# Mutating an antibody Fv against a DUF1657 protein

The target is a DUF1657 domain-containing protein from Bacillota, possibly a single domain of it.

Target sequence: MNTRDVLLKMVLDTQERVRDLETFSKQVDDNEVKETFQEFAEQTGLQSQRLRQLLDKYEMNSKNTFH

The site is a helical surface with an acidic stretch, exposed hydrophobic side chains and several glutamines and arginines. The binder is an antibody Fv.

Starting design: VH: EVQLVESGGGLVQPDGSLRLSCAVSGYDSSSKFLINWIRQTPGKGLEWVASVGRLSVLVYNPSVKGRITISRDGSKNTFYLQMNSLRAEDTAVYYCAKQDFGVYLTGLDVWGQGTLVTVSS VL: DIQLTQSPSSLSASVGDRVTITCRASKSLEFLGRNDLNWYQQKPGRAPKLLIYAASNLESGVPSRFSGSGSGTDFTLTISSLQPEDFATYYCQQSYEFPFTFGQGTKVEIK

Backbone model:
Amino acid sequence: MNTRDVLLKMVLDTQERVRDLETFSKQVDDNEVKETFQEFAEQTGLQSQRLRQLLDKYEMNSKNTFH
Amino acid sequence: EVQLVESGGGLVQPDGSLRLSCAVSGYDSSSKFLINWIRQTPGKGLEWVASVGRLSVLVYNPSVKGRITISRDGSKNTFYLQMNSLRAEDTAVYYCAKQDFGVYLTGLDVWGQGTLVTVSS
Amino acid sequence: DIQLTQSPSSLSASVGDRVTITCRASKSLEFLGRNDLNWYQQKPGRAPKLLIYAASNLESGVPSRFSGSGSGTDFTLTISSLQPEDFATYYCQQSYEFPFTFGQGTKVEIK
Repeated sequence: MNTRDVLLKMVLDTQERVRDLETFSKQVDDNEVKETFQEFAEQTGLQSQRLRQLLDKYEMNSKNTFH
Repeated sequence: EVQLVESGGGLVQPDGSLRLSCAVSGYDSSSKFLINWIRQTPGKGLEWVASVGRLSVLVYNPSVKGRITISRDGSKNTFYLQMNSLRAEDTAVYYCAKQDFGVYLTGLDVWGQGTLVTVSS
Repeated sequence: DIQLTQSPSSLSASVGDRVTITCRASKSLEFLGRNDLNWYQQKPGRAPKLLIYAASNLESGVPSRFSGSGSGTDFTLTISSLQPEDFATYYCQQSYEFPFTFGQGTKVEIK
């Protein structure tokens, strides 16, 4: 299991979830469901950004290694 | 049309407290955005202070964490910057600015007029 | 934290001149082909105004004489034919990661 590959996968998966939550929030008629999707899109977007920062740090450390 | 108006600036003594407000209007109820607090001084330029999502997200600059908190009212139309233990370096014009937030963080597309905070020495 | 360094700090130019301003980031701002670098114009006593987002996208209502280019760590704002209303201070800003950071600014003055 490669940490870099797992981090990249989770960044991409969370980005796709944000897209889905945003799209589906516009399609649903139930206000509670709509607001829940919007709230989760906001939280997931932050999670995705934090995961990308972890990925960047991991890749930066790998680039500093010779050999 | 989205509009932002800051208020609550003024003169305050060191170690004092001040609460700034950002009133937001004209947004679509389906919109997802952050309200960012940005401050500006002649010596330090523009500095990001904190971001607050319309619904739940709160993010702070590590340099101000513990002294500055952000919040919003129950209507989610007014966003607050609570500033405690104020110091001379907190003297600045404080802006609130809107940023669309989704898969990516975009530019700060709408700004308020700014409110001046002066911490007397 | 990502540092943004603008060049020049100031410049003098005449109406009609082509002006270029550069912004260099201490770390790449690129992910999946998107570069999260924004440009703002600020006039004295006013809030900054967004000109360019994501390195090269012109904000609605901004004149087409403004353009942005670059990727990774090196970015450029270009004003193709300077107008009297363009004398202002210009800032770059990264929205790639928290904390968001700004360049020091570039003041464009009348020669």

Numbering is sequential along each chain. Antibody residues are labelled heavy or light, and all others belong to the target. Initially, CDR-H2 lies along Glu42, CDR-H3 reaches from Gln15 to Gln49, and the light chain covers Leu8, Val11, Arg52 and Asp56.

Structures and binding effects are predictions from scoring modelled interfaces, not measurements. Each design is built on and compared with the incumbent, the best so far.

## Design 1

Heavy Ser56Lys + light Phe31Tyr + light Tyr96Trp gives a large predicted loss. In the incumbent, heavy Ser56 hydrogen-bonds to Glu42 and Gln43, light Phe31 rests against Leu8, Val11 and Arg52, and light Tyr96 hydrogen-bonds to Gln49, Arg52 and Asp56. All three replacements are larger and might crowd the interface, but the mutant cannot be placed reliably enough to tell. The starting design stays.

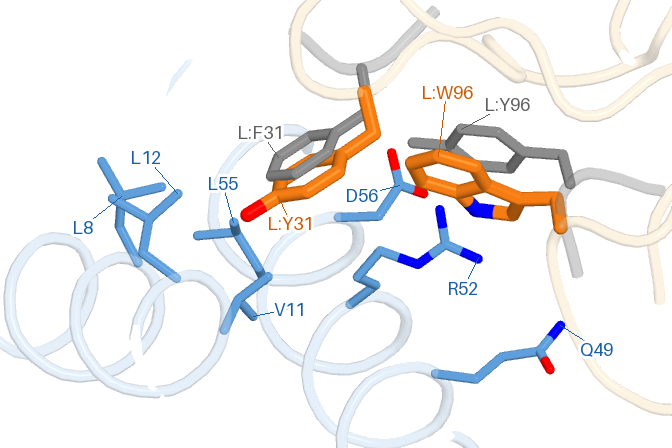
Light Phe31Tyr and Tyr96Trp near Leu8, Val11, Arg52 and Asp56, with old side chains gray, new ones orange and target residues blue. Here and below, any dashes link polar atoms that lie close in one sampled model; the discussion ignores those that don't recur across predictions.

## Design 2

Heavy Leu55Lys + heavy Val57Ile leaves predicted affinity essentially unchanged. The CDR-H2 lysine keeps the leucine's packing on Gln38 and Glu39 and adds a salt bridge to Glu35. The isoleucine still contacts Glu42 but lacks the valine's contact with Leu46, which heavy Phe101 also loses. These effects may cancel, and neither mutation is kept.

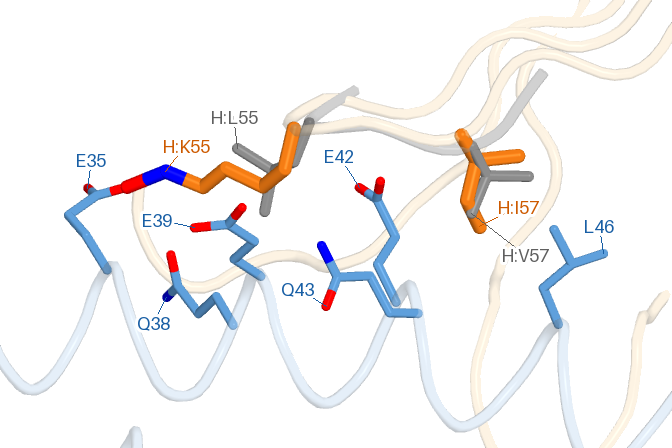
Heavy Leu55Lys and Val57Ile with Glu35, Glu39, Glu42 and Leu46.

## Design 3

Heavy Phe101Met + light Lys27Tyr + light Tyr96Arg is inferior by the score. It removes the CDR-H3 ring lying on Glu42, Gly45 and Leu46, the CDR-L1 salt bridge to Asp56, and the tyrosine spanning Arg52 and Asp56. The new arginine could be repelled by Arg52, though the modelled pose is too uncertain to show this. The incumbent stands.

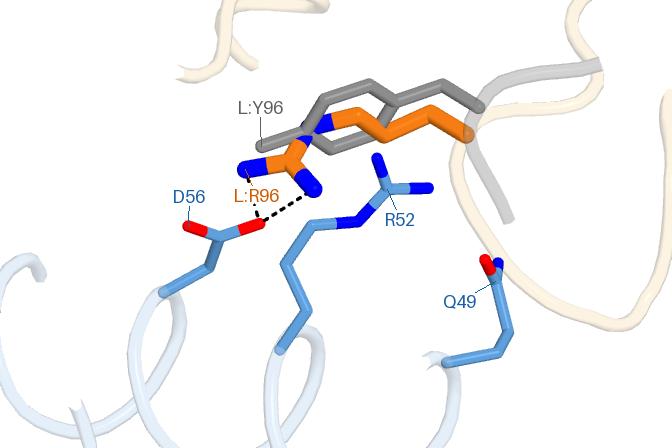
Light Tyr96Arg with Gln49, Arg52 and Asp56.

## Design 4

With heavy Val59Ile + light Leu32Met + light Glu97Phe, predicted affinity decreases. The isoleucine touches Leu46 as the valine does, and the methionine firms up a faint contact with Leu12. The phenylalanine packs on Gln53 and Asp56, removing a negative charge beside the latter. Light Asp36 gains a salt bridge to Arg52, while light Tyr96 loses a hydrogen bond to it. These mostly favorable-looking changes do not explain the loss, and the design is dropped.

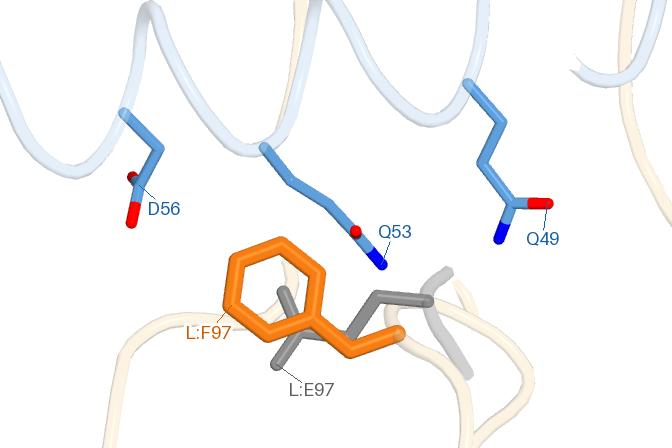
Light Glu97Phe with Gln49, Gln53 and Asp56.

## Design 5

Heavy Lys32Phe + light Leu32Gln yields a predicted gain. In CDR-H1, the lysine's salt bridge to Glu22 gives way to a ring lying across Glu22, Gln38 and Ala41, and the heavy Ser29 backbone now hydrogen-bonds to Gln38. The light-chain glutamine settles against Leu12, which the leucine only grazes. Better packing may outweigh an exposed ion pair, although neither mutation is tested alone. Both enter the new incumbent.

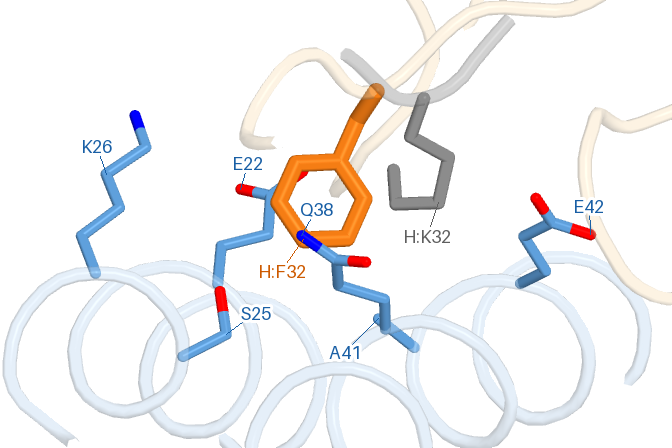
Heavy Lys32Phe with Glu22, Gln38, Ala41 and Glu42.

## Design 6

Heavy Phe32Tyr + heavy Ser56Gly + light Tyr96Asp is far inferior by the score. The heavy-chain ring shifts from Gln38 toward Glu42, and the glycine keeps only a backbone hydrogen bond to Glu42. In CDR-L3, the aspartate forms a salt bridge with Arg52, but it gives up the tyrosine's packing and faces Asp56 with a like charge instead of a hydrogen bond. That exchange is a plausible cost. Nothing is carried forward.

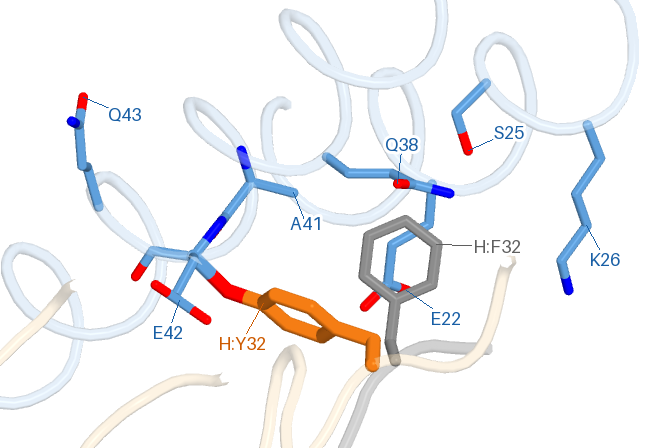
Heavy Phe32Tyr with Glu22, Gln38, Ala41 and Glu42.

## Design 7

For heavy Tyr104Asp + light Tyr96Asp, the result is a large predicted loss. Heavy Tyr104 only brushes Gln15 and Arg19, and its replacement makes no lasting contact. Light Asp96 again pairs with Arg52 while sitting close to Asp56. The repeated pattern suggests that this salt bridge cannot replace a neutral ring serving both charged neighbors. The incumbent remains.

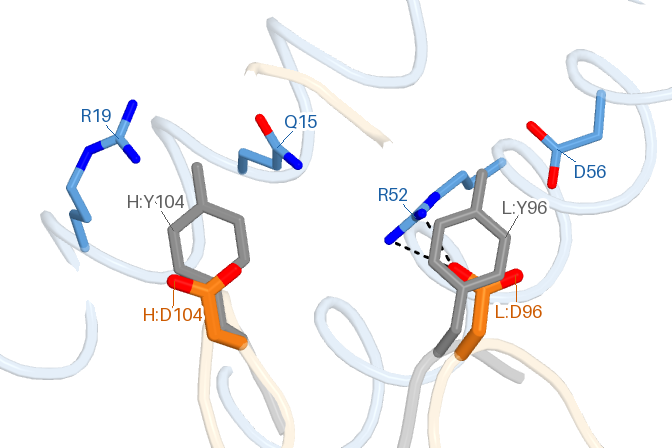
Light Tyr96Asp and heavy Tyr104Asp with Gln15, Arg19, Arg52 and Asp56.

## Design 8

Predicted affinity increases with heavy Ser30Asp + heavy Leu55Lys. The aspartate retains the serine's contact with Lys26 and adds a salt bridge to Lys34. The lysine again reaches Glu35 and now hydrogen-bonds to Gln38, although heavy Ser29 and heavy Arg54 lose their bonds to that glutamine. Matching the adjacent opposite charges probably helps. Since the lysine is also in the level-scoring design 2, it cannot be credited alone. This pair becomes the incumbent.

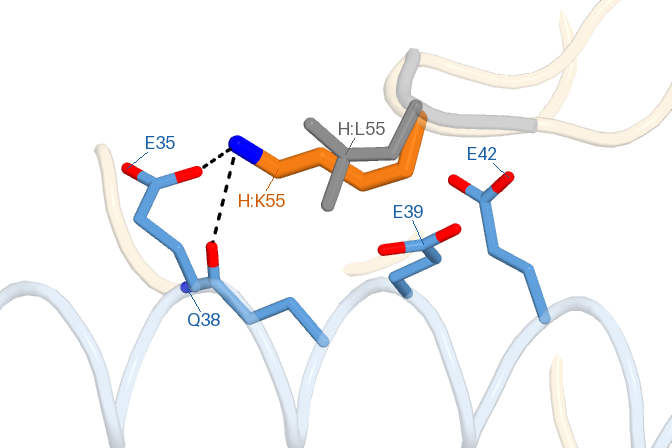
Heavy Leu55Lys with Glu35, Gln38, Glu39 and Glu42.

## Design 9

Heavy Arg54Leu + heavy Leu108Met scores about level with the incumbent. Heavy position 54 bonds to Glu42 through its backbone, which leucine supplies as well as arginine. Heavy position 108 has no persistent target contact with either side chain. Small shifts elsewhere, including light Phe98 reaching Leu46 and heavy Leu105 leaving Gln49, bring no net benefit. The pair is set aside.

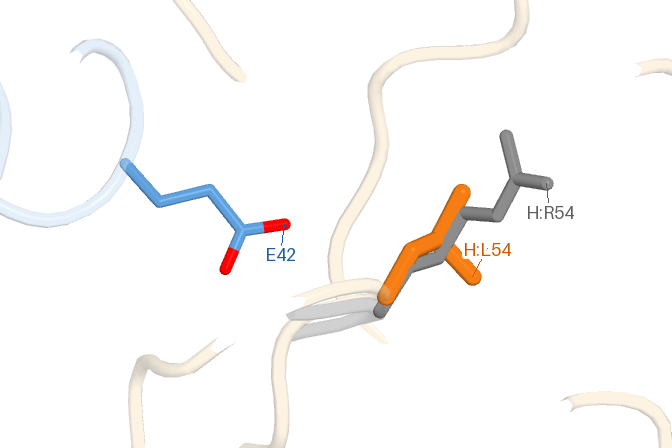
Heavy Arg54Leu beside Glu42.

## Design 10

Light Phe31Gln + light Glu97Leu brings a predicted loss. The incumbent's CDR-L1 ring covers Leu8, Val11, Leu12, Arg52 and Leu55, whereas the glutamine offers only hydrogen bonds to Gln15 and Arg52. The leucine packs more widely than the glutamate, but light Tyr96 loses its hold on Asp56. Uncovering the hydrophobic patch is a likely penalty, and the incumbent is retained.

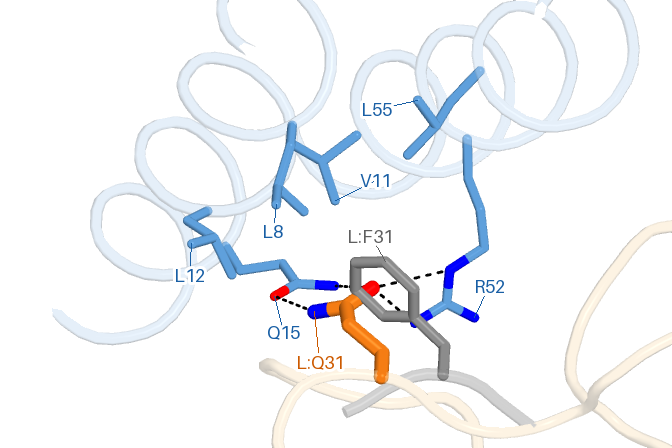
Light Phe31Gln with Leu8, Val11, Leu12, Gln15, Arg52 and Leu55.

## Design 11

Heavy Arg54Leu + heavy Gln99Ala + heavy Leu105Val is superior by the score. The leucine preserves the backbone bond to Glu42, heavy position 99 stays out of steady contact, and the valine largely withdraws from Gln49. Elsewhere, heavy Ser29 regains Gln38, heavy Ser56 meets Glu39 and light Phe98 reaches Leu46. Smaller CDR-H3 side chains may let the loops settle, but design 9 shares much of this shift without a gain, so the cause is uncertain. All three mutations are carried forward.

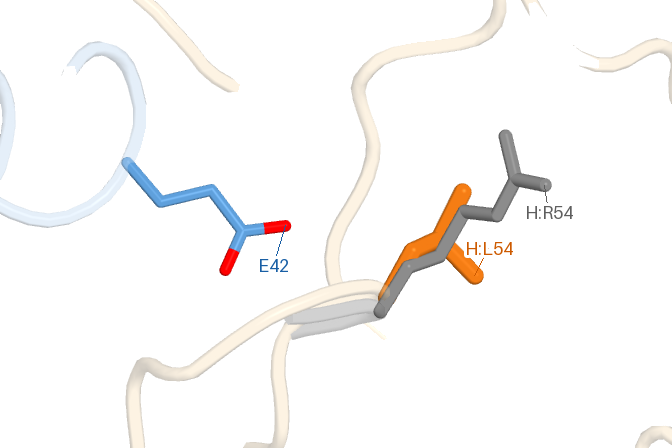
Heavy Arg54Leu next to Glu42.

## Design 12

Predicted affinity decreases for heavy Phe101Gly + heavy Gly102Ala + light Glu97Asp. The glycine abandons the ring's packing on Glu42 and Gly45, and heavy Val103 slips off Gln15 and Val18. The alanine gains contacts with Glu22, Ala41 and Glu42, while the aspartate pairs with Arg52 but remains near Asp56. These additions apparently cannot offset the disturbed CDR-H3 packing. The incumbent holds.

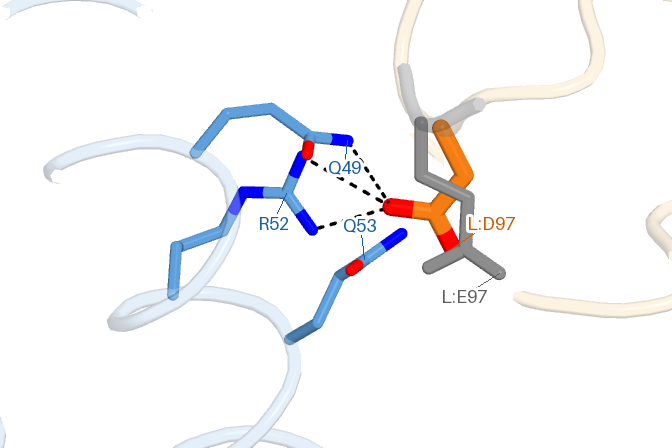
Light Glu97Asp with Gln49, Arg52 and Gln53.

## Design 13

Heavy Thr106Ser + light Leu29Val makes no appreciable predicted difference. Each mutation trims a loop side chain, in CDR-H3 and CDR-L1 respectively. Neither position engages the target consistently before or after, which fits the flat result. Neither is adopted.

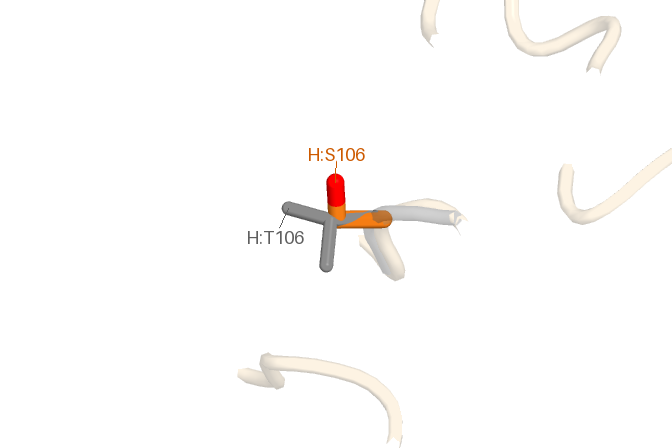
Heavy Thr106Ser, with no target residue close enough to draw.

## Design 14

With heavy Ser31Asp + heavy Leu58Lys, the score is effectively unchanged. The substitutions resemble those of design 8, but these CDR-H1 and CDR-H2 positions make no stable target contact in either form. Added charge seems to do little without a partner in reach. The incumbent continues.

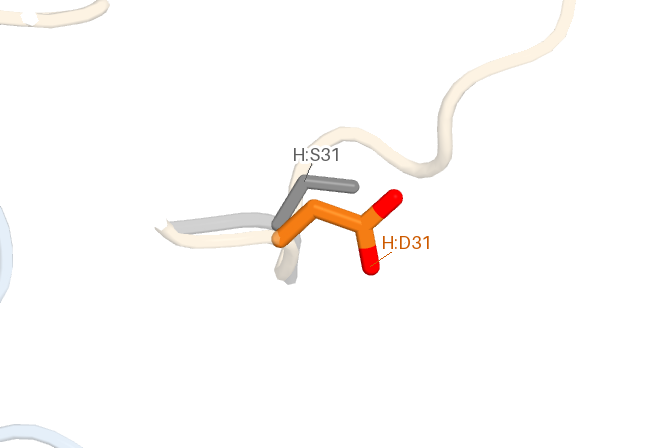
Heavy Ser31Asp, with no target residue near enough to show.

## Design 15

Light Phe31Leu + light Phe98Asn sharply decreases predicted affinity. The leucine keeps the contact with Arg52 but loses Leu8, Val11 and Leu12. The asparagine only skims Gln49 and Gln53, where the ring packs on Leu46 and Gln49. Heavy Val57 also leaves Leu46, and light Lys27 no longer packs on Asp56. Losing cover on both hydrophobic patches probably explains the drop, and the mutations are discarded.

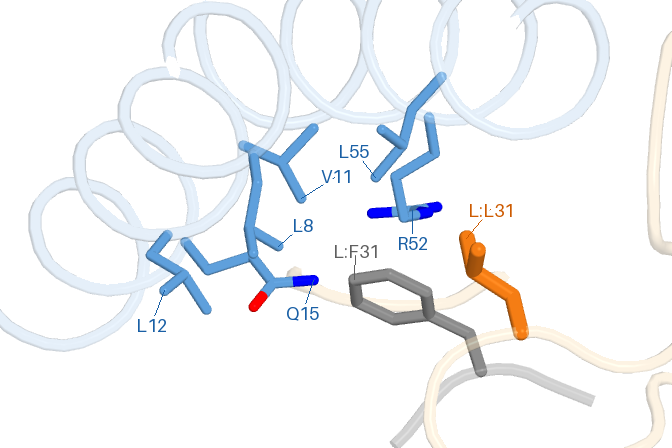
Light Phe31Leu with Leu8, Val11, Leu12 and Arg52.

## The resulting Fv

Design 11 is the best overall, far superior to the start by the score and with a confidently modelled interface. It carries heavy Ser30Asp + Lys32Phe + Arg54Leu + Leu55Lys + Gln99Ala + Leu105Val, together with light Leu32Gln.

Final sequence: VH: EVQLVESGGGLVQPDGSLRLSCAVSGYDSDSFFLINWIRQTPGKGLEWVASVGLKSVLVYNPSVKGRITISRDGSKNTFYLQMNSLRAEDTAVYYCAKADFGVYVTGLDVWGQGTLVTVSS VL: DIQLTQSPSSLSASVGDRVTITCRASKSLEFQGRNDLNWYQQKPGRAPKLLIYAASNLESGVPSRFSGSGSGTDFTLTISSLQPEDFATYYCQQSYEFPFTFGQGTKVEIK

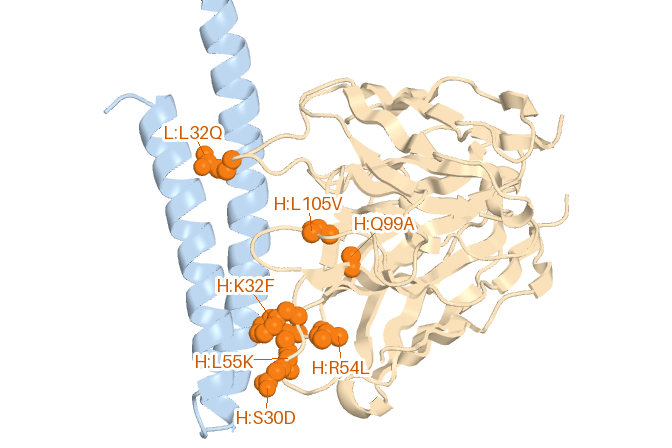
The final complex, with the target pale blue, the binder pale orange and side chains that differ from the start as orange spheres.

## What the target wants

Because every design combines mutations, preferences at single positions are inferences. The predictions favor aromatic packing: light Phe31 over Leu8, Val11 and Leu12, light Phe98 on Leu46 and Gln49, heavy Phe101 over Glu42 and Gly45, and heavy Phe32 across Glu22, Gln38 and Ala41. Light position 96 suits tyrosine, which packs on Arg52 and donates a hydrogen bond to Asp56.

Heavy positions 54 to 57 hold Glu42 through their backbone, and heavy position 54 accepts arginine or leucine. Valines at heavy positions 57 and 59 cover Leu46, while heavy Val103 meets Gln15, Val18 and Arg19. Charges are favored where they have a direct partner: heavy Asp30 with Lys34, heavy Lys55 with Glu35 and light Lys27 with Asp56.

The predictions argue against trading the interface rings for smaller or polar side chains, especially aspartate at light position 96. Even hydrophobic leucine appears unable to span the patch under light Phe31. Relieving the like-charge contact of light Glu97 brings no gain in the combinations tried, and neither does adding charges that have no target partner.